# Mutational analysis of an antibody Fv against a cupin type-2 domain protein

The target was a cupin type-2 domain-containing protein from Platyhelminthes.

Target sequence: MVRLFTSCSCRLSPPFEFHSSTMANMADFQIDKWVPETDGQLNESNMIAKLKSQGYRKDAVYTFPAGTSFPDHSHSVDKKDVVVSGNLSFTMLGKEVILGPGDMLYVPKGVKHSACVLDQDVRFIDCSKA

Starting Fv, with the heavy (H:) and light (L:) chains each numbered sequentially and target residues left unprefixed: VH: QVQLQQSGAELVKPGASVKLSCKASGYTFTDYWMYWVKQRPGQGLEWIGEIIPKNGNTNFNEKFKSKATLTVDKSSSTAYMQLSSLTSEDSAVYYCTRGGKRRYWGQGTLVTVSA VL: DIQMTQSPASLSVSVGETVTITCRASENIMGVLAWYQQKQGKSPQLLVYAADNLADGVPSRFSGSGSGTQYSLKINSLQSEDFGSYYCQHLIKLPLTFGGGTKLEIK

Predicted structure:
């Protein structure tokens, strides 16, 4: 049985994978940052409310322990990868970014990506465009 | 060396409150979450709740939400758990445990509730 | 809440035997499971994280496996220092519940 999650260790970013003859233009990550003055206190409830106002449905709230790894995968719908607490290393289209508390990363449907929980546990909101 | 040093055993009367401490050393206190766990004599482990020292945010097992209060003092790298309205069911060893790949545990604090 | 059903509750075995302890989760926990060992009178210690990764310093006779809702801890060639209690814990969503435990006793 193939497991969805494995542990991660000191790894380099995986090789960039091409999708078809036309590569998605993701030169920069599209990340919403948390702005307390307009978004309120950074917590799970307020983050879910902001996501709903942007048209995203909460699918689940997860805790991922340090060292959890998410191999390359993709989704059939647009999603956001949302960190409530902790730090998540995210790799897409050959580029890596570290997501921290309050970050909401847009993940286009069909685009392969991977992730790794570093030394601290992560509280993560899994959500899909409704 | 990472160490979680817990406060000493407590003997308390029903209806009282007790405040347990967990002093962390050997790492940056605000980088890791702290969890609390209950173990009644001869029984298994129960997850009580967690606190994120960086911002003080807490989450609880619903069973313990009205029983336990979690706080931290960042200046002393110490986590605290207050247990209120004690009954004999609260007699247990209470552990603090740190998140991360290495799950360090304190030595435990025995709480005995006796009339 | 996710229920963790651990079996057996106790096991009486001899040094040198192979032991398997199981945990079943009431829903998919995606491999987000830890195993702990607790020797008599001591704090629990992490053995396995993320279902199948040995914590630093844990002997290779221990192994974790499983996916979905079914997980196992295996101890090959049991040693005298392995007697004690064993617990699984899921860490996928709040509350982070433990299994009921397995007491491993010398026969």
């Amino acid at each position: 049985m193939v497991r969805l999650f494995t542990s991660c260790s000191c790894r380099l970013s995986p090789p960039f994978e091409f999708h078809s003859s036309t590569m998605a233009n993701m030169a920069d990550f599209q990340i919403d940052k948390w702005v307390p003055e307009t978004d309120g206190q950074l917590n799970e409830s307020n983050m879910i409310a902001k996501l709903k106002s942007q048209g995203y449905r909460k699918d689940a709230v997860y805790t991922f322990p340090a060292g959890t790894s998410f191999p390359d995968h993709s989704h059939s719908v647009d999603k956001k990868d949302v960190v409530v607490s902790g730090n998540l290393s995210f790799t897409m289209l050959g580029k890596e970014v570290i997501l921290g508390p309050g970050d909401m990363l847009y993940v286009p449907k069909g685009v392969k990506h991977s992730a790794c929980v570093l030394d601290q546990d992560v509280r993560f909101i899994d959500c899909s465009k409704a | 060396q990472v160490q979680l040093q817990q406060s000493g055993a407590e003997l308390v009367k029903p209806g009282a409150s007790v405040k347990l401490s967990c002093k962390a050393s050997g790492y940056t206190f605000t980088d890791y979450w702290m969890y609390w766990v209950k173990q009644r004599p001869g029984q298994g482990l129960e997850w009580i709740g967690e606190i994120i020292p960086k911002n003080g945010n807490t989450n609880f097992n619903e069973k313990f939400k009205s029983k336990a209060t979690l706080t931290v003092d960042k200046s002393s790298s110490t986590a605290y758990m207050q247990l209120s309205s004690l009954t004999s069911e609260d007699s247990a060893v209470y552990y603090c445990t740190r998140g991360g790949k290495r799950r360090y545990w304190g030595q435990g604090t025995l709480v005995t509730v006796s009339a | 809440d996710i229920q963790m059903t651990q079996s057996p509750a106790s096991l009486s075995v001899s040094v040198g035997e192979t032991v398997t302890i199981t945990c079943r989760a009431s829903e998919n926990i995606m491999g987000v499971l830890a195993w702990y060992q607790q020797k008599q009178g001591k704090s629990p210690q992490l053995l396995v994280y993320a279902a199948d990764n040995l914590a630093d310093g844990v002997p290779s006779r221990f192994s974790g496996s499983g996916s979905g809702t079914q997980y196992s801890l295996k101890i090959n060639s049991l040693q005298s220092e392995d007697f004690g209690s064993y617990y699984c814990q899921h860490l996928i969503k709040l509350p982070l519940t433990f299994g009921g435990g397995t007491k491993l006793e010398i026969k």

All structures and outcomes were computational predictions, untested by experiment.

## Heavy-chain position 33 and the neighbouring loops

The first variant, H:W33F, replaced a CDR-H1 tryptophan that rested against S85, D121, V122 and R123. It ranked far worse than the starting design, which remained the baseline. No reliable binding pose emerged, suggesting that the smaller ring could not supply enough contact in this setting.

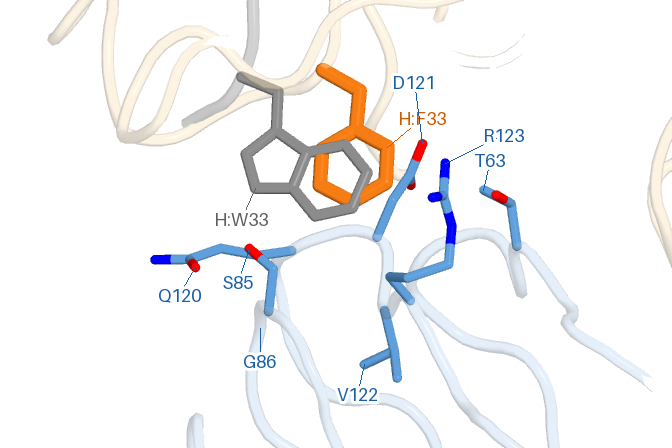
H:W33F near target S85, D121, V122 and R123, with the old side chain in gray, the new one in orange and the target in blue. These views use one predicted model apiece and draw its polar contacts as dashes; the description keeps to bonds found in a majority of the models.

In CDR-L3, L:I92V shortened an isoleucine that lay against Y62 and F64 and formed a backbone-to-backbone hydrogen bond with T63. The ranking was essentially unchanged, and the baseline stood. Valine kept the hydrogen bond and Y62, while L:M30 and L:V32 took up contact with F64, probably compensating for the missing methyl group.

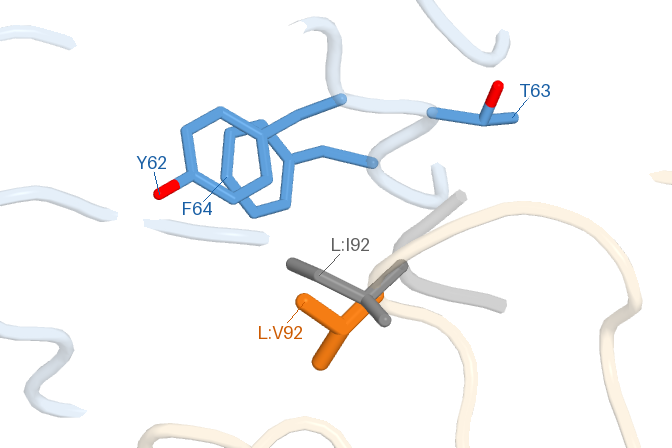
L:I92V beside target Y62, T63 and F64.

H:N59R/H:K101F/H:R103G/L:V32L altered a glancing contact with R123, a lysine against A66 and G67, a salt bridge to D121 and a valine against P65, respectively. This variant scored far below the baseline and could not be placed reliably on the target. Losing the salt bridge or bringing an arginine near R123 might have been responsible, but neither mutation was tested alone.

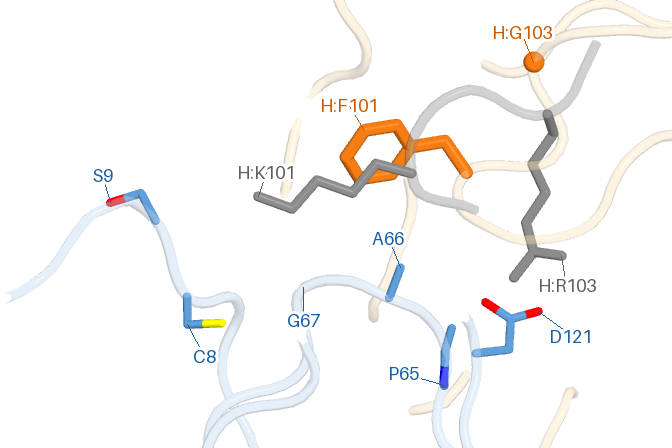
H:K101F and H:R103G overlaid on the baseline pose, near target A66, G67 and D121.

H:W33F/L:M30K/L:D52S/L:I92V combined the earlier single mutations with changes to a methionine touching Y62 and an aspartate paired with R3. It ranked far worse, with no dependable pose. H:W33F had done the same alone, so little could be learned about the light-chain mutations.

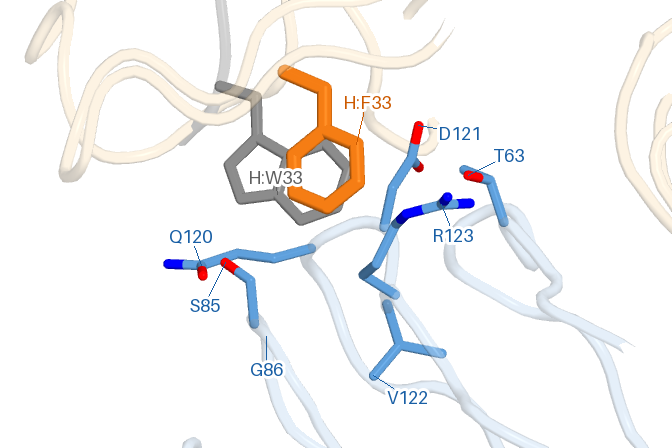
H:W33F among target T63, S85, D121, V122 and R123.

## CDR-H1 and CDR-H2

H:Y32H/H:W33F/H:K54Q/H:N57D changed the tryptophan along with three peripheral residues. H:Y32 had grazed D119 and Q120, H:K54 had no persistent contact, and H:N57 had brushed Q41 and L42. The variant scored above the baseline and replaced it.

The pose shifted. H:F33 kept the tryptophan's partners and added T63, H:H32 settled against Q120, and H:Q54 hydrogen-bonded to S85 and touched P101. H:D57 met N43 and hydrogen-bonded to the E44 backbone, despite the nearby like charge. Elsewhere, hydrogen bonds formed from the H:D31 backbone to Q120 and from H:E50 to T63, and H:I52 reached S85. L:M30 and L:I92 left Y62, and the latter lost its bond to T63. The new polar contacts plausibly supported a pose that suited phenylalanine, although no single mutation could be credited.

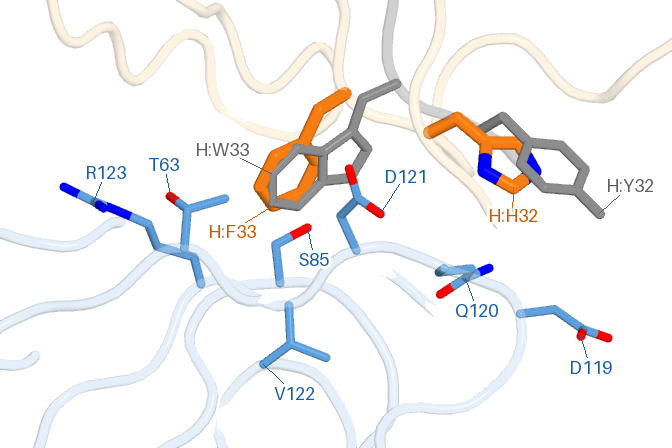
H:W33F and H:Y32H near target T63, S85, Q120, D121 and R123.

H:D31E lengthened the CDR-H1 residue whose backbone bonded to Q120. It ranked level with the baseline and was not retained. Glutamate only grazed Q120, implying that the hydrogen bond contributed little.

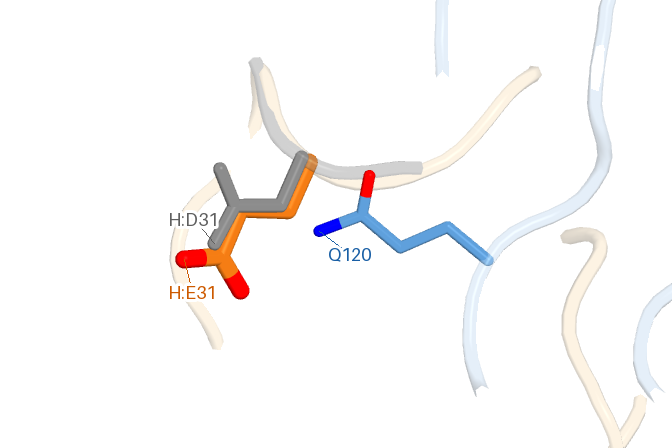
H:D31E next to target Q120.

## Around T63, S85 and R123

L:L96K replaced a CDR-L3 leucine that had no lasting contact with the target. The variant ranked better and became the baseline. Lysine lay against T63 and hydrogen-bonded to its backbone, although the salt bridge between H:R103 and D121 was lost. Its long side chain, ending in a hydrogen-bond donor, apparently reached a partner unavailable to leucine.

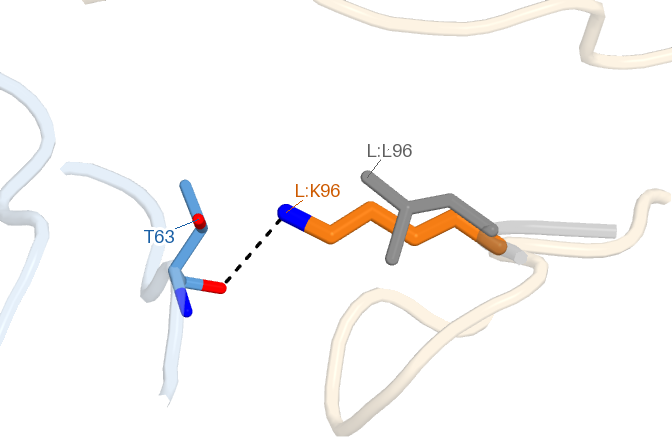
L:L96K beside target T63.

H:F33Y added a hydroxyl to the ring seated among T63, S85, D121, V122 and R123. The result fell far below the baseline. Tyrosine kept those contacts and even hydrogen-bonded to the backbones of S85 and R123, while H:N55 lost contact with N43. The contacts did not readily explain so large a drop; burying the hydroxyl may have cost more than its bonds returned.

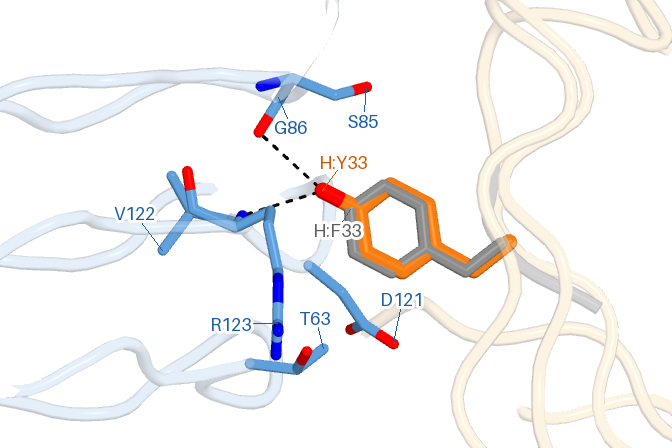
H:F33Y among target T63, S85, D121, V122 and R123.

The next variant was H:E50Y/H:I52N/H:D57S/L:L91I. H:E50 had bonded to T63 and formed a salt bridge with R123, H:I52 had rested on S85 and R123, H:D57 had bonded to the E44 backbone, and L:L91 had touched P65. It ranked far worse and gave no trustworthy pose. Disturbing much of the CDR-H2 surface at once was a likely cause, though the individual effects were unresolved.

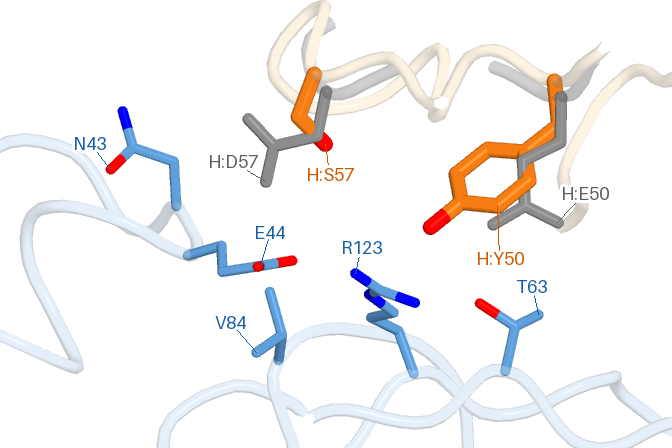
H:E50Y and H:D57S overlaid on the baseline pose, near target N43, E44, T63 and R123.

## CDR-L2

L:D52S removed the aspartate that had originally paired with R3 but by now had no stable partner. The variant scored neither appreciably above nor below the baseline, which was kept. Serine also made no steady contact, consistent with a position outside the interface.

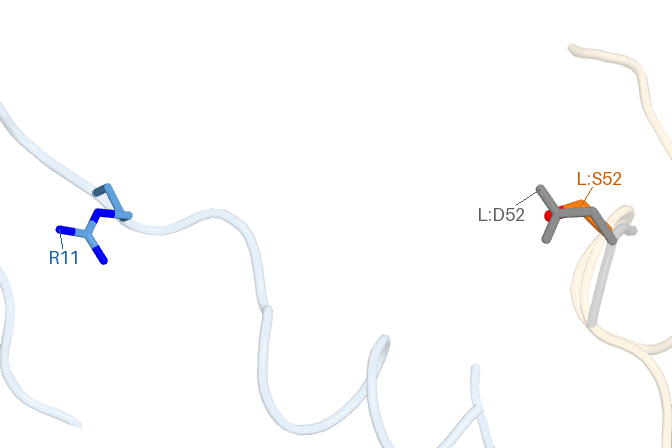
L:D52S with target R11.

## The S85 and R123 surface

H:I52Q put a polar amide in place of the CDR-H2 isoleucine lying against S85 and R123. It ranked worse. Glutamine hydrogen-bonded to S85 but gave up R123, and H:F33 lost contact with S85, D121 and V122. The branched hydrophobic side chain had probably helped to seat the neighbouring ring.

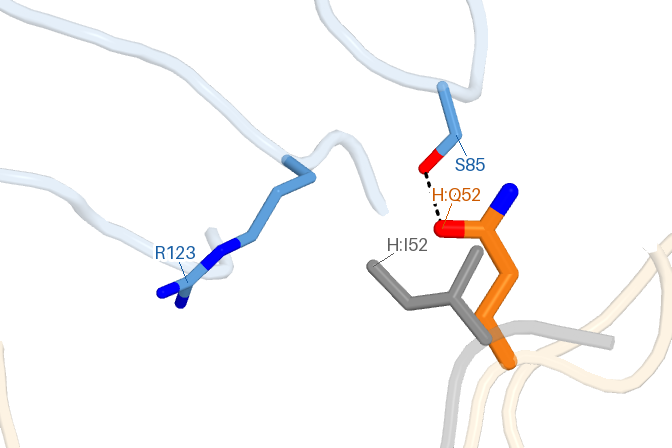
H:I52Q beside target S85 and R123.

H:F33R exchanged that ring, with its contacts to T63, S85 and D121 through R123, for a flexible cation. This variant scored far below the baseline, and its placement was uncertain. Although D121 offered an opposite charge, arginine presumably fitted poorly in a site that had held aromatic rings and was bordered by R123.

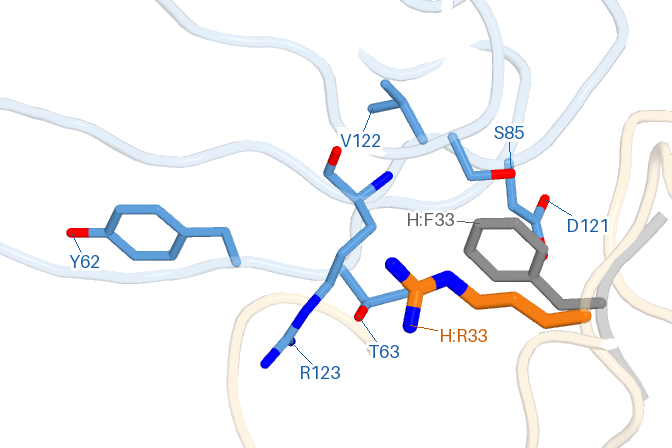
H:F33R overlaid on the baseline pose, near target T63, S85, D121 and R123.

In CDR-L3, L:L94D replaced a leucine that had touched R123 in the starting design but no longer had a steady contact. The variant ranked better and was carried forward. Aspartate approached R123 only marginally, so the contacts offered little explanation, though longer-range charge attraction may have helped.

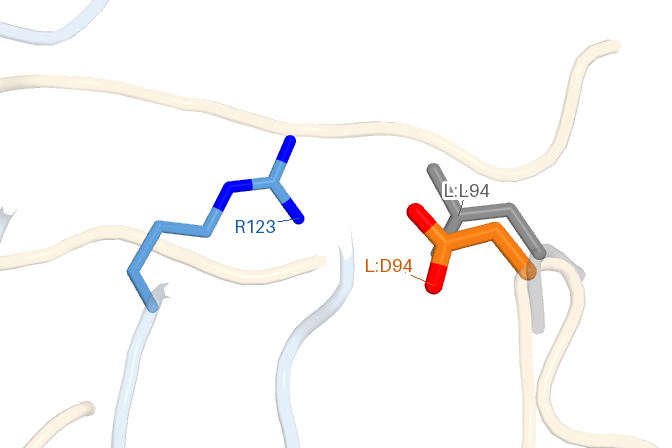
L:L94D near target R123.

H:F33Y/H:N55W/L:G31V/L:V32Y enlarged the ring at position 33, an asparagine touching N43, a glycine without lasting contacts and the valine against P65. It ranked far worse, and no convincing pose was found. H:F33Y had already been strongly unfavourable alone, leaving the effect of the other mutations unknown.

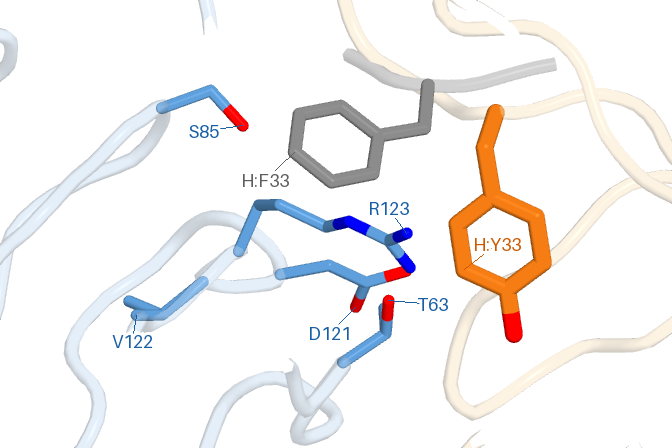
H:F33Y near target T63, S85, D121, V122 and R123.

## The resulting interface

The best design carried H:Y32H/H:W33F/H:K54Q/H:N57D/L:L94D/L:L96K. It ranked far better than the starting Fv, and its interface was predicted with confidence.

Final sequences: VH: QVQLQQSGAELVKPGASVKLSCKASGYTFTDHFMYWVKQRPGQGLEWIGEIIPQNGDTNFNEKFKSKATLTVDKSSSTAYMQLSSLTSEDSAVYYCTRGGKRRYWGQGTLVTVSA VL: DIQMTQSPASLSVSVGETVTITCRASENIMGVLAWYQQKQGKSPQLLVYAADNLADGVPSRFSGSGSGTQYSLKINSLQSEDFGSYYCQHLIKDPKTFGGGTKLEIK

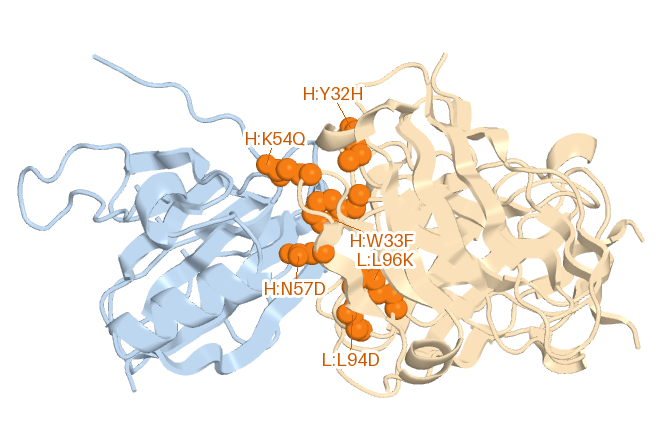
The final complex, with the target in pale blue, the binder in pale orange and the mutated side chains as orange spheres.

The predictions favoured a binder centred on T63, S85 and D121 through R123, with an aromatic ring at H:33 and a hydrophobic isoleucine beside it at H:52. Phenylalanine suited this site only in the shifted pose obtained with H:H32, H:Q54 and H:D57, which contacted Q120, S85 and the E44 backbone, respectively.

Complementary polar groups surrounded this core. R123 was met by acidic H:E50 and a hydrogen bond from H:N59, with an aspartate preferred over leucine nearby at L:94. D121 was held by H:Y35, the H:G100 backbone and H:R103, whose salt bridge was present again in the final model, while H:K101 paired with D119. The T63 backbone favoured a long donor such as lysine at L:96, and P65 was covered by aliphatic L:V32 and L:L91. Of these surrounding positions, only L:94 and L:96 were tested individually.

The substitutions tried at H:31, L:52 and L:92 made little difference. The predictions argued against tyrosine or arginine at H:33, against glutamine at H:52, and more generally against gaining a hydrogen bond at the expense of the nonpolar core.